Biochemist: The target is sulfurtransferase complex subunit TusB, from Archaea: MKLGIFVSDFRYDVKTLDKVKADEIGIFLVQDGVYNAVLKENGKSSDILEKGKVFALGDDIKFRGFKEDQVDERAEVVSYEDIVDLMMNNYEKLIWL

The starting antibody Fv, numbered sequentially along each chain, is: VH: QVQLKQSDAELVKPGASVKISCKASGYFFSSLRMHWVKQKPEQGLDWIGYIYFRDGTVKYNEKFKDKVTLTADKSSSTASMHLNSLTSEDSAVYFCKRLDFLIPYWGQGTTLTVSS VL: DILMTQSHKFMSTSVGDRVSITCKASQDIGYNLAWYQQKPGRSPKVLIYSGWYRATGVPDRFTGSGSGTDFTLTISNVQSEDLTDYFCQQWGSKPETFGVGTKLELK

In silico complex, binder last:
């Protein structure tokens, strides 16, 4: 089962993801959630980048004044259309954090 | 299921130029950064730089910026590295590498021999 | 540029032993470090990424530890196929840099 997870806030506690049993976890960073892919806290990137396949919405990055090359390489910068395609064709269950 | 297939080994004369290619297969996002790494026999590895497929933005290691030009073609999912003014110092194995989310994948390597 | 130092170029061990290979960064890189195994004529194979996460398909006898500047790759119950080269890589700063490697040999 492939699970998609939407994250719309910065500094989300992600330890609960360690309990999840799925064949693949996709993590969609939208709205303020994109800060998890561009900001560091005390020189350390967010642990969310290690919890699955991370997709960061490019429009939300741009609207917050970041360039795509500031996004952590572990995250893929995607369009809204890419997210819809992934939701419809790749992830079998979707949840919001 | 990401695969990186590099072009064949090259034997070239000093002063010539060469182009080494790397084709990515599998699911492809245009936000892909393709990295290049140089490895000489019994020596460490040197990071050359990367190219960002979406807009062609490049980041070079300063020590290679006058030697190397990186390009990418989104339609064929192929990144290329052009090396100019070859000398024996350029003889090495060159790898392309990408990060697939958490997992780095490496091409098989392309051996370049510059024969004096 | 961040210098990655592996203090031992060669280490001798026996099958079944526990061995630790170290890597020191010249400045704090957080957890932005990977460990690779490379056999002669082959591309590097990632063992550990982000300091301590084991890559898929890597045996659990390989563990990574450390953060900041001091990192360790530990191989418990060394097997004969483990007698090859290991190096670290940092990606916390550009240019990305590599350790020169540690060759694990039979005692």
């Amino acid at each position: 089962m492939k699970l998609g997870i939407f994250v719309s806030d910065f500094r989300y506690d992600v330890k609960t993801l360690d309990k999840v049993k799925a064949d693949e976890i996709g993590i969609f960073l939208v709205q303020d959630g994109v800060y998890n892919a561009v900001l560091k806290e005390n020189g350390k990137s967010s642990d969310i980048l290690e919890k699955g396949k991370v997709f960061a919405l490019g429009d939300d990055i741009k609207f917050r004044g970041f360039k795509e090359d500031q996004v952590d390489e572990r995250a893929e910068v995607v369009s809204y259309e890419d997210i819809v395609d992934l939701m419809m064709n790749n992830y079998e269950k979707l949840i919001w954090l | 299921q990401v695969q990186l297939k590099q072009s064949d080994a090259e034997l070239v004369k000093p002063g010539a130029s060469v182009k080494i290619s790397c084709k990515a297969s599998g699911y492809f996002f245009s936000s892909l950064r393709m990295h290049w790494v140089k490895q000489k026999p019994e020596q460490g590895l040197d990071w050359i730089g990367y190219i960002y497929f979406r807009d062609g933005t490049v980041k070079y290691n300063e020590k290679f910026k006058d030697k190397v030009t990186l390009t990418a073609d989104k339609s064929s999912s192929t990144a290329s590295m052009h090396l100019n003014s070859l000398t024996s110092e350029d003889s090495a194995v060159y790898f392309c590498k990408r990060l697939d989310f958490l997992i780095p994948y490496w091409g098989q390597g392309t051996t370049l021999t510059v024969s004096s | 540029d961040i210098l990655m130092t592996q203090s031992h170029k060669f280490m001798s061990t026996s099958v079944g032993d526990r061995v630790s290979i170290t890597c020191k960064a010249s400045q704090d890189i957080g957890y932005n470090l990977a460990w690779y195994q490379q056999k002669p004529g082959r591309s590097p194979k990632v063992l550990i990424y982000s300091g301590w996460y084991r890559a898929t398909g890597v045996p659990d006898r390989f563990t990574g530890s450390g953060s900041g500047t001091d990192f360790t790759l530990t191989i418990s119950n060394v097997q004969s196929e483990d007698l090859t080269d290991y190096f670290c890589q940092q990606w916390g700063s550009k240019p990305e840099t590599f350790g020169v490697g540690t060759k694990l040999e039979l005692k």

Structural biologist: Every structure and binding outcome here is computed, with no measured affinity behind it.

Biochemist: What does heavy L102→H + light N32→E do?

Structural biologist: It ranks better and becomes the incumbent. Heavy H102, in CDR-H3, keeps leucine's contacts with target E50 and R74 and adds G52. In CDR-L1, asparagine only grazed target R74, whereas light E32 forms salt bridges with target K40 and R74 and hydrogen-bonds to S45, despite the like charge of nearby D72. Charge pairing plausibly helps, but neither mutation can be credited alone.

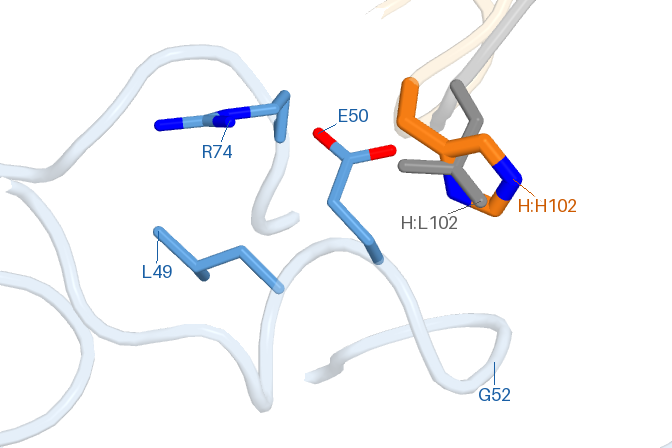
Heavy L102→H near target L49, E50, G52 and R74, with the old side chain gray, the new one orange and target residues blue. Each close-up shows one of several predicted models, with close polar atoms joined by dashes; a bond that most other predictions lack is treated as absent in the text.

Biochemist: And heavy S30→Q, in CDR-H1?

Structural biologist: The ranking hardly moves, so the incumbent stays. Neither side chain holds a lasting contact. Its neighbors rearrange: heavy F28 replaces heavy F29 against target F55 and E76, and heavy Y27 hydrogen-bonds to target D85.

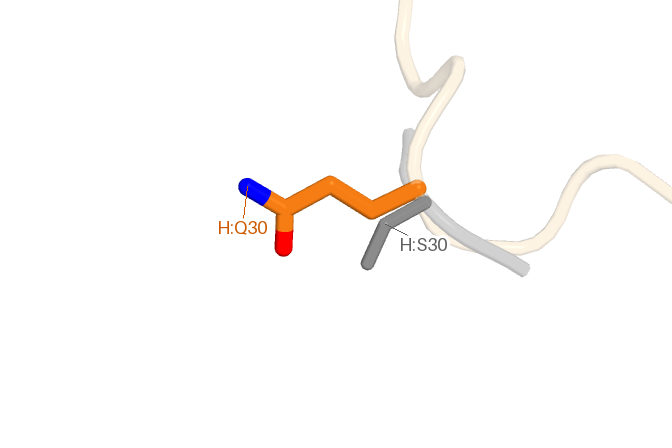
Heavy S30→Q, with no target residue close enough to draw.

Biochemist: What about heavy F29→Y + heavy F101→L + light G30→S?

Structural biologist: That mutant is far less likely to bind, by the model. Heavy F29 lay against target F55, E76, V78 and D82, heavy F101 covered target K53, V54, F55 and E76, and light G30 brushed target K44. The mutant cannot be placed reliably, so its contacts cannot identify a culprit.

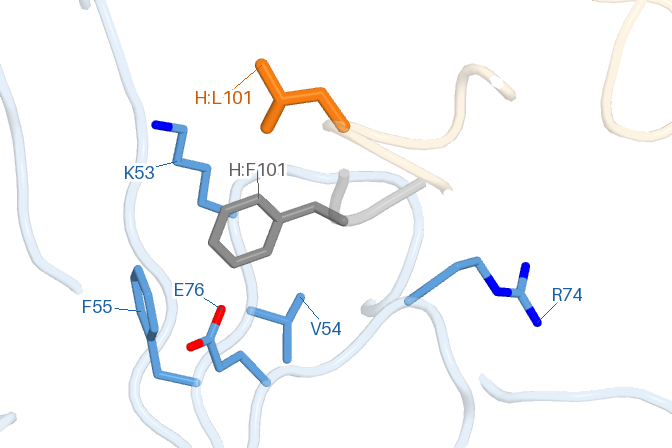
Heavy F101→L beside target K53, V54, F55, R74 and E76.

Biochemist: And heavy F29→Y alone?

Structural biologist: It ranks level with the incumbent and is not kept. Tyrosine merely skims target E76, so phenylalanine's broader contact seems dispensable. Suspicion for the triple mutant shifts toward its other mutations, or their combination.

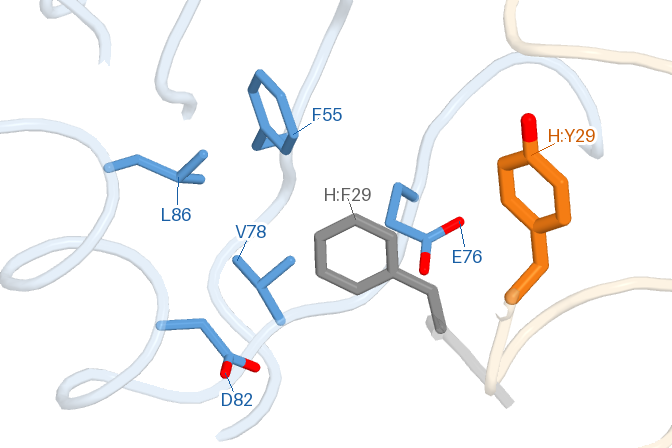
Heavy F29→Y with target F55, E76, V78, D82 and L86.

Biochemist: How does heavy Y50→N fare, in CDR-H2?

Structural biologist: Predicted binding is about the same, and the incumbent stands. Tyrosine just reached target D69 and asparagine makes no consistent contact, so there was probably little to lose.

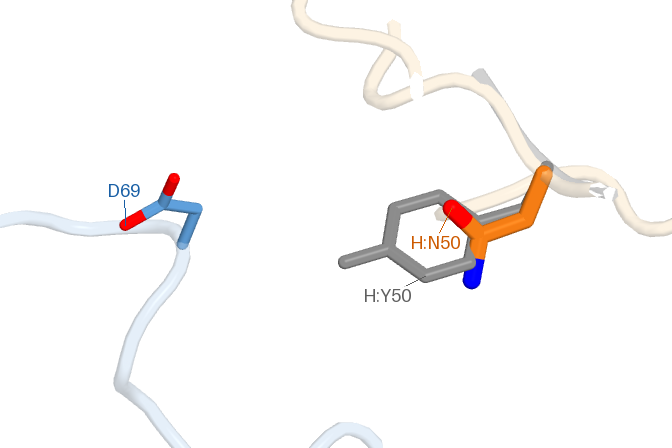
Heavy Y50→N near target D69.

Biochemist: What happens with heavy D100→Q?

Structural biologist: It underperforms in silico. Neither residue steadily engages the target, yet heavy F29 leaves target F55 and V78, and heavy S31 loses its hydrogen bond to the target V77 backbone. The aspartate may help shape CDR-H3, though the contacts do not show that.

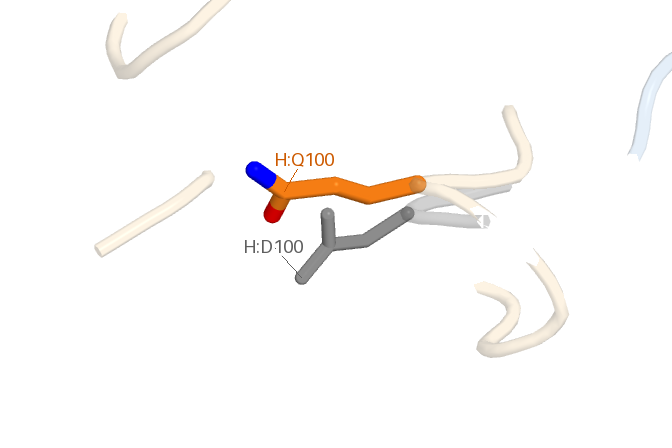
Heavy D100→Q, with no target residue within drawing range.

Biochemist: And heavy F29→Y + light S50→R?

Structural biologist: The pair is predicted to bind worse. Heavy Y29 retains only target E76 and V78. In CDR-L2, light R50 still meets target E50, but loses serine's hydrogen bond and forms no salt bridge. Since the tyrosine alone was neutral, I suspect arginine fits poorly despite its complementary charge.

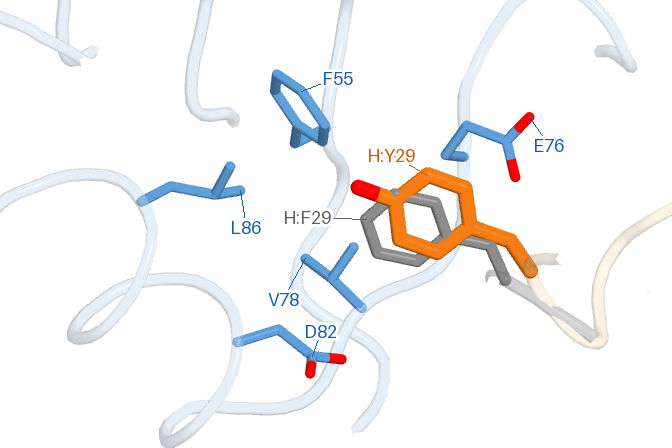
Heavy F29→Y alongside target F55, E76, V78, D82 and L86.

Biochemist: What does heavy F101→E give?

Structural biologist: A far worse ranking. Glutamate gains a salt bridge with target K53 but abandons target V54, F55 and E76, and CDR-H1 loses contacts too. An ion pair apparently cannot replace a ring spread across this strand surface, and target E76 may repel the acid.

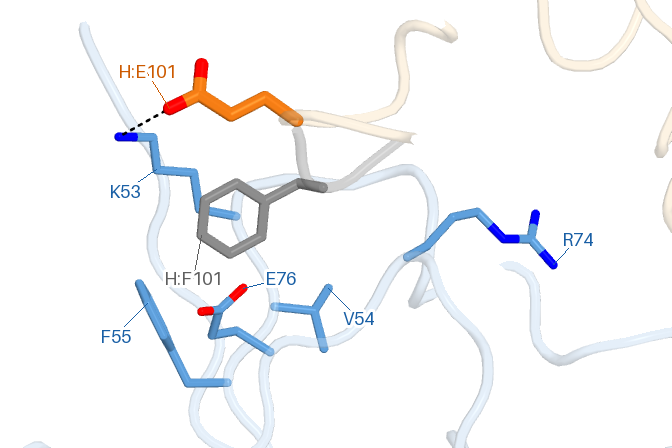
Heavy F101→E with target K53, V54, F55, R74 and E76.

Biochemist: And light Y53→N, in CDR-L2?

Structural biologist: No real difference in silico, so tyrosine stays. Its ring rested against target E50, while asparagine hydrogen-bonds to that residue, seemingly an even trade.

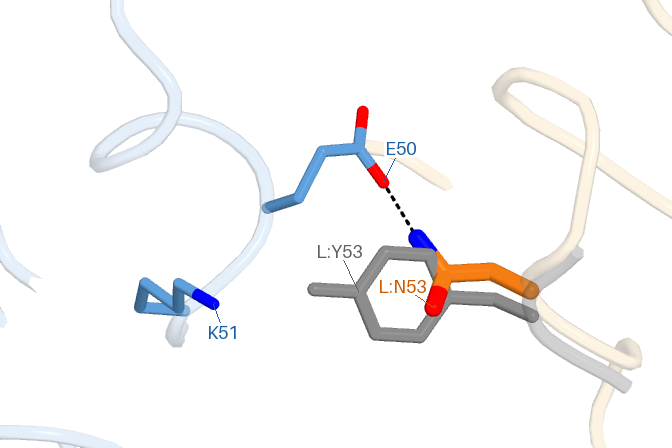
Light Y53→N near target E50 and K51.

Biochemist: How about heavy Y27→N + heavy F101→Y + light Y49→H?

Structural biologist: This mutant outperforms the incumbent in silico and replaces it. Heavy Y101 preserves the ring's contacts and adds a hydrogen bond to target E76. Light H49, in the framework, turns a glancing contact with target E50 into a hydrogen bond. Heavy 27 goes from no stable contact to grazing target K53. Meanwhile heavy F29 leaves target F55 and V78, and heavy S31 loses its bond to target E76. The new bonds may outweigh those losses, but credit cannot be divided.

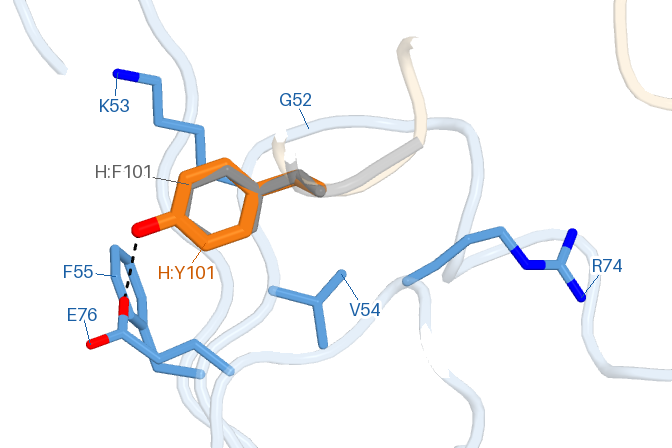
Heavy F101→Y with target G52, K53, V54, F55, R74 and E76.

Biochemist: What comes of heavy H35→Y + light E32→Q?

Structural biologist: It is predicted to bind far worse. Heavy H35, in CDR-H1, sat against target E73 and hydrogen-bonded to it, while light E32 paired with target K40. The mutant has no trustworthy placement. Tyrosine could be too bulky, and neutral glutamine cannot form a salt bridge; either or both may matter.

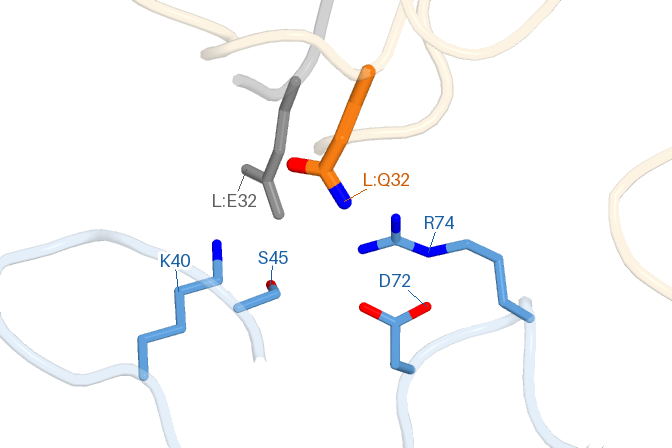
Light E32→Q near target K40, S45, D72 and R74.

Biochemist: And heavy H102→F?

Structural biologist: By the model, it is less likely to bind. Phenylalanine keeps target E50 and R74 but loses G52, including histidine's hydrogen bond to its backbone. Leucine missed that glycine too, which suggests this spot rewards a polar ring over plain hydrophobic bulk.

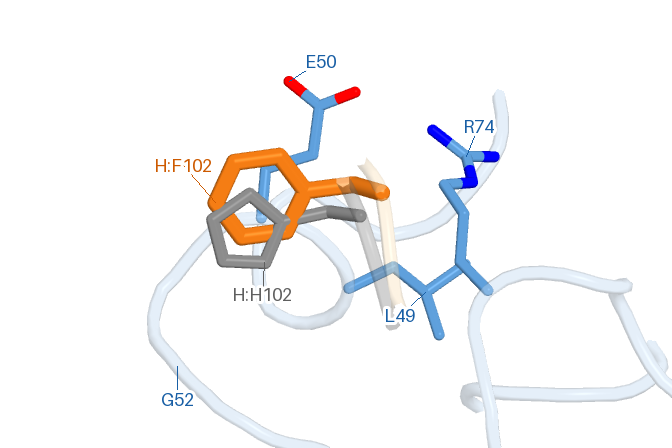
Heavy H102→F beside target L49, E50, G52 and R74.

Biochemist: What about light G30→Y, in CDR-L1?

Structural biologist: It ranks worse. Glycine just brushed target G43, whereas tyrosine leans on target K44. Hydrogen bonds return elsewhere, but heavy Y101 loses target V54 and its bond to E76. The added bulk may shift the antibody at that ring's expense.

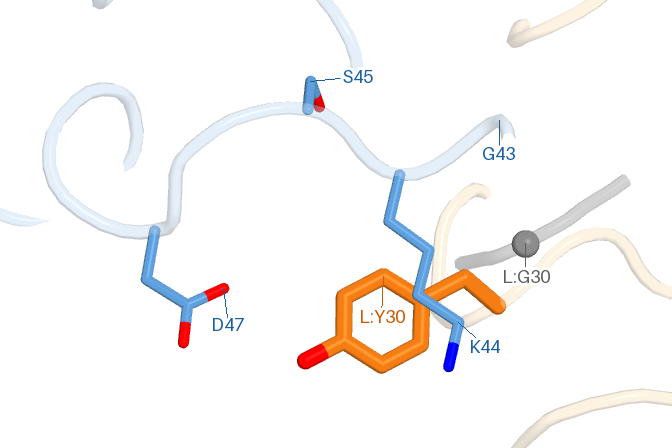
Light G30→Y with target G43, K44, S45 and D47.

Biochemist: And heavy F29→Y on the current incumbent?

Structural biologist: Here it is predicted to bind better, and becomes the incumbent. Both rings touch only target E76, so the contacts do not explain the gain. The mutation was neutral earlier, when phenylalanine had more contacts to lose, so its value appears to depend on context.

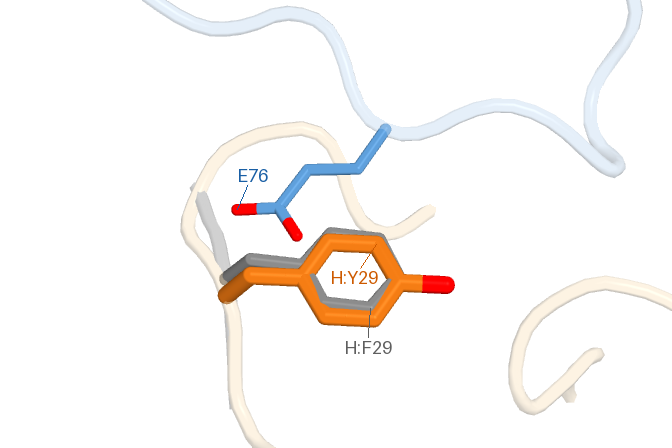
Heavy F29→Y next to target E76.

Biochemist: What does heavy S30→Q do in this background?

Structural biologist: Again the ranking is essentially unchanged, and serine stays. Neither residue settles against the target.

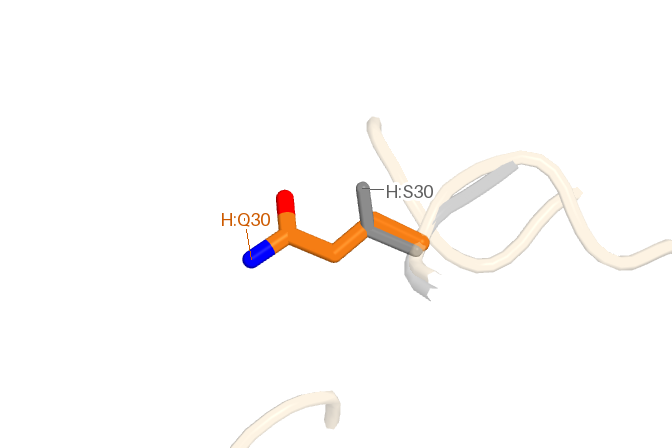
Heavy S30→Q, with no target residue near enough to show.

Biochemist: Which design is best overall?

Structural biologist: The one carrying heavy Y27→N + F29→Y + F101→Y + L102→H and light N32→E + Y49→H. It ranks far better than the start, with a confidently predicted interface: VH: QVQLKQSDAELVKPGASVKISCKASGNFYSSLRMHWVKQKPEQGLDWIGYIYFRDGTVKYNEKFKDKVTLTADKSSSTASMHLNSLTSEDSAVYFCKRLDYHIPYWGQGTTLTVSS VL: DILMTQSHKFMSTSVGDRVSITCKASQDIGYELAWYQQKPGRSPKVLIHSGWYRATGVPDRFTGSGSGTDFTLTISNVQSEDLTDYFCQQWGSKPETFGVGTKLELK

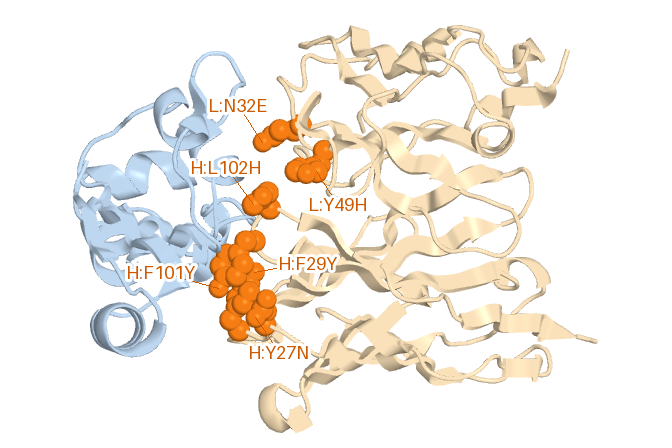
The final complex, with the target pale blue, the binder pale orange and side chains that differ from the start as orange spheres.

Biochemist: So what does this target want from a binder?

Structural biologist: The predictions favor an aromatic ring at heavy 101 across target K53, V54, F55 and E76, with tyrosine also able to hydrogen-bond to E76. They favor histidine at heavy 102 for the target G52 backbone and, in this background, tyrosine at heavy 29. Less certainly, since these changed only alongside other mutations, they favor an acid at light 32 facing target K40, histidine at heavy 35 for target E73, and a small hydrogen-bond donor at light 50 for target E50.

The modelled interface also rests on residues never varied: heavy Y52 and R54 at target E68, heavy S31 and R33 on the target backbone, and heavy L99 and light W91 against target R74. Heavy 30, heavy 50 and light 53 tolerate the substitutions tried. The predictions argue against an acid at heavy 101, phenylalanine at heavy 102, glutamine for heavy D100, a bulky ring at light 30 and probably arginine at light 50.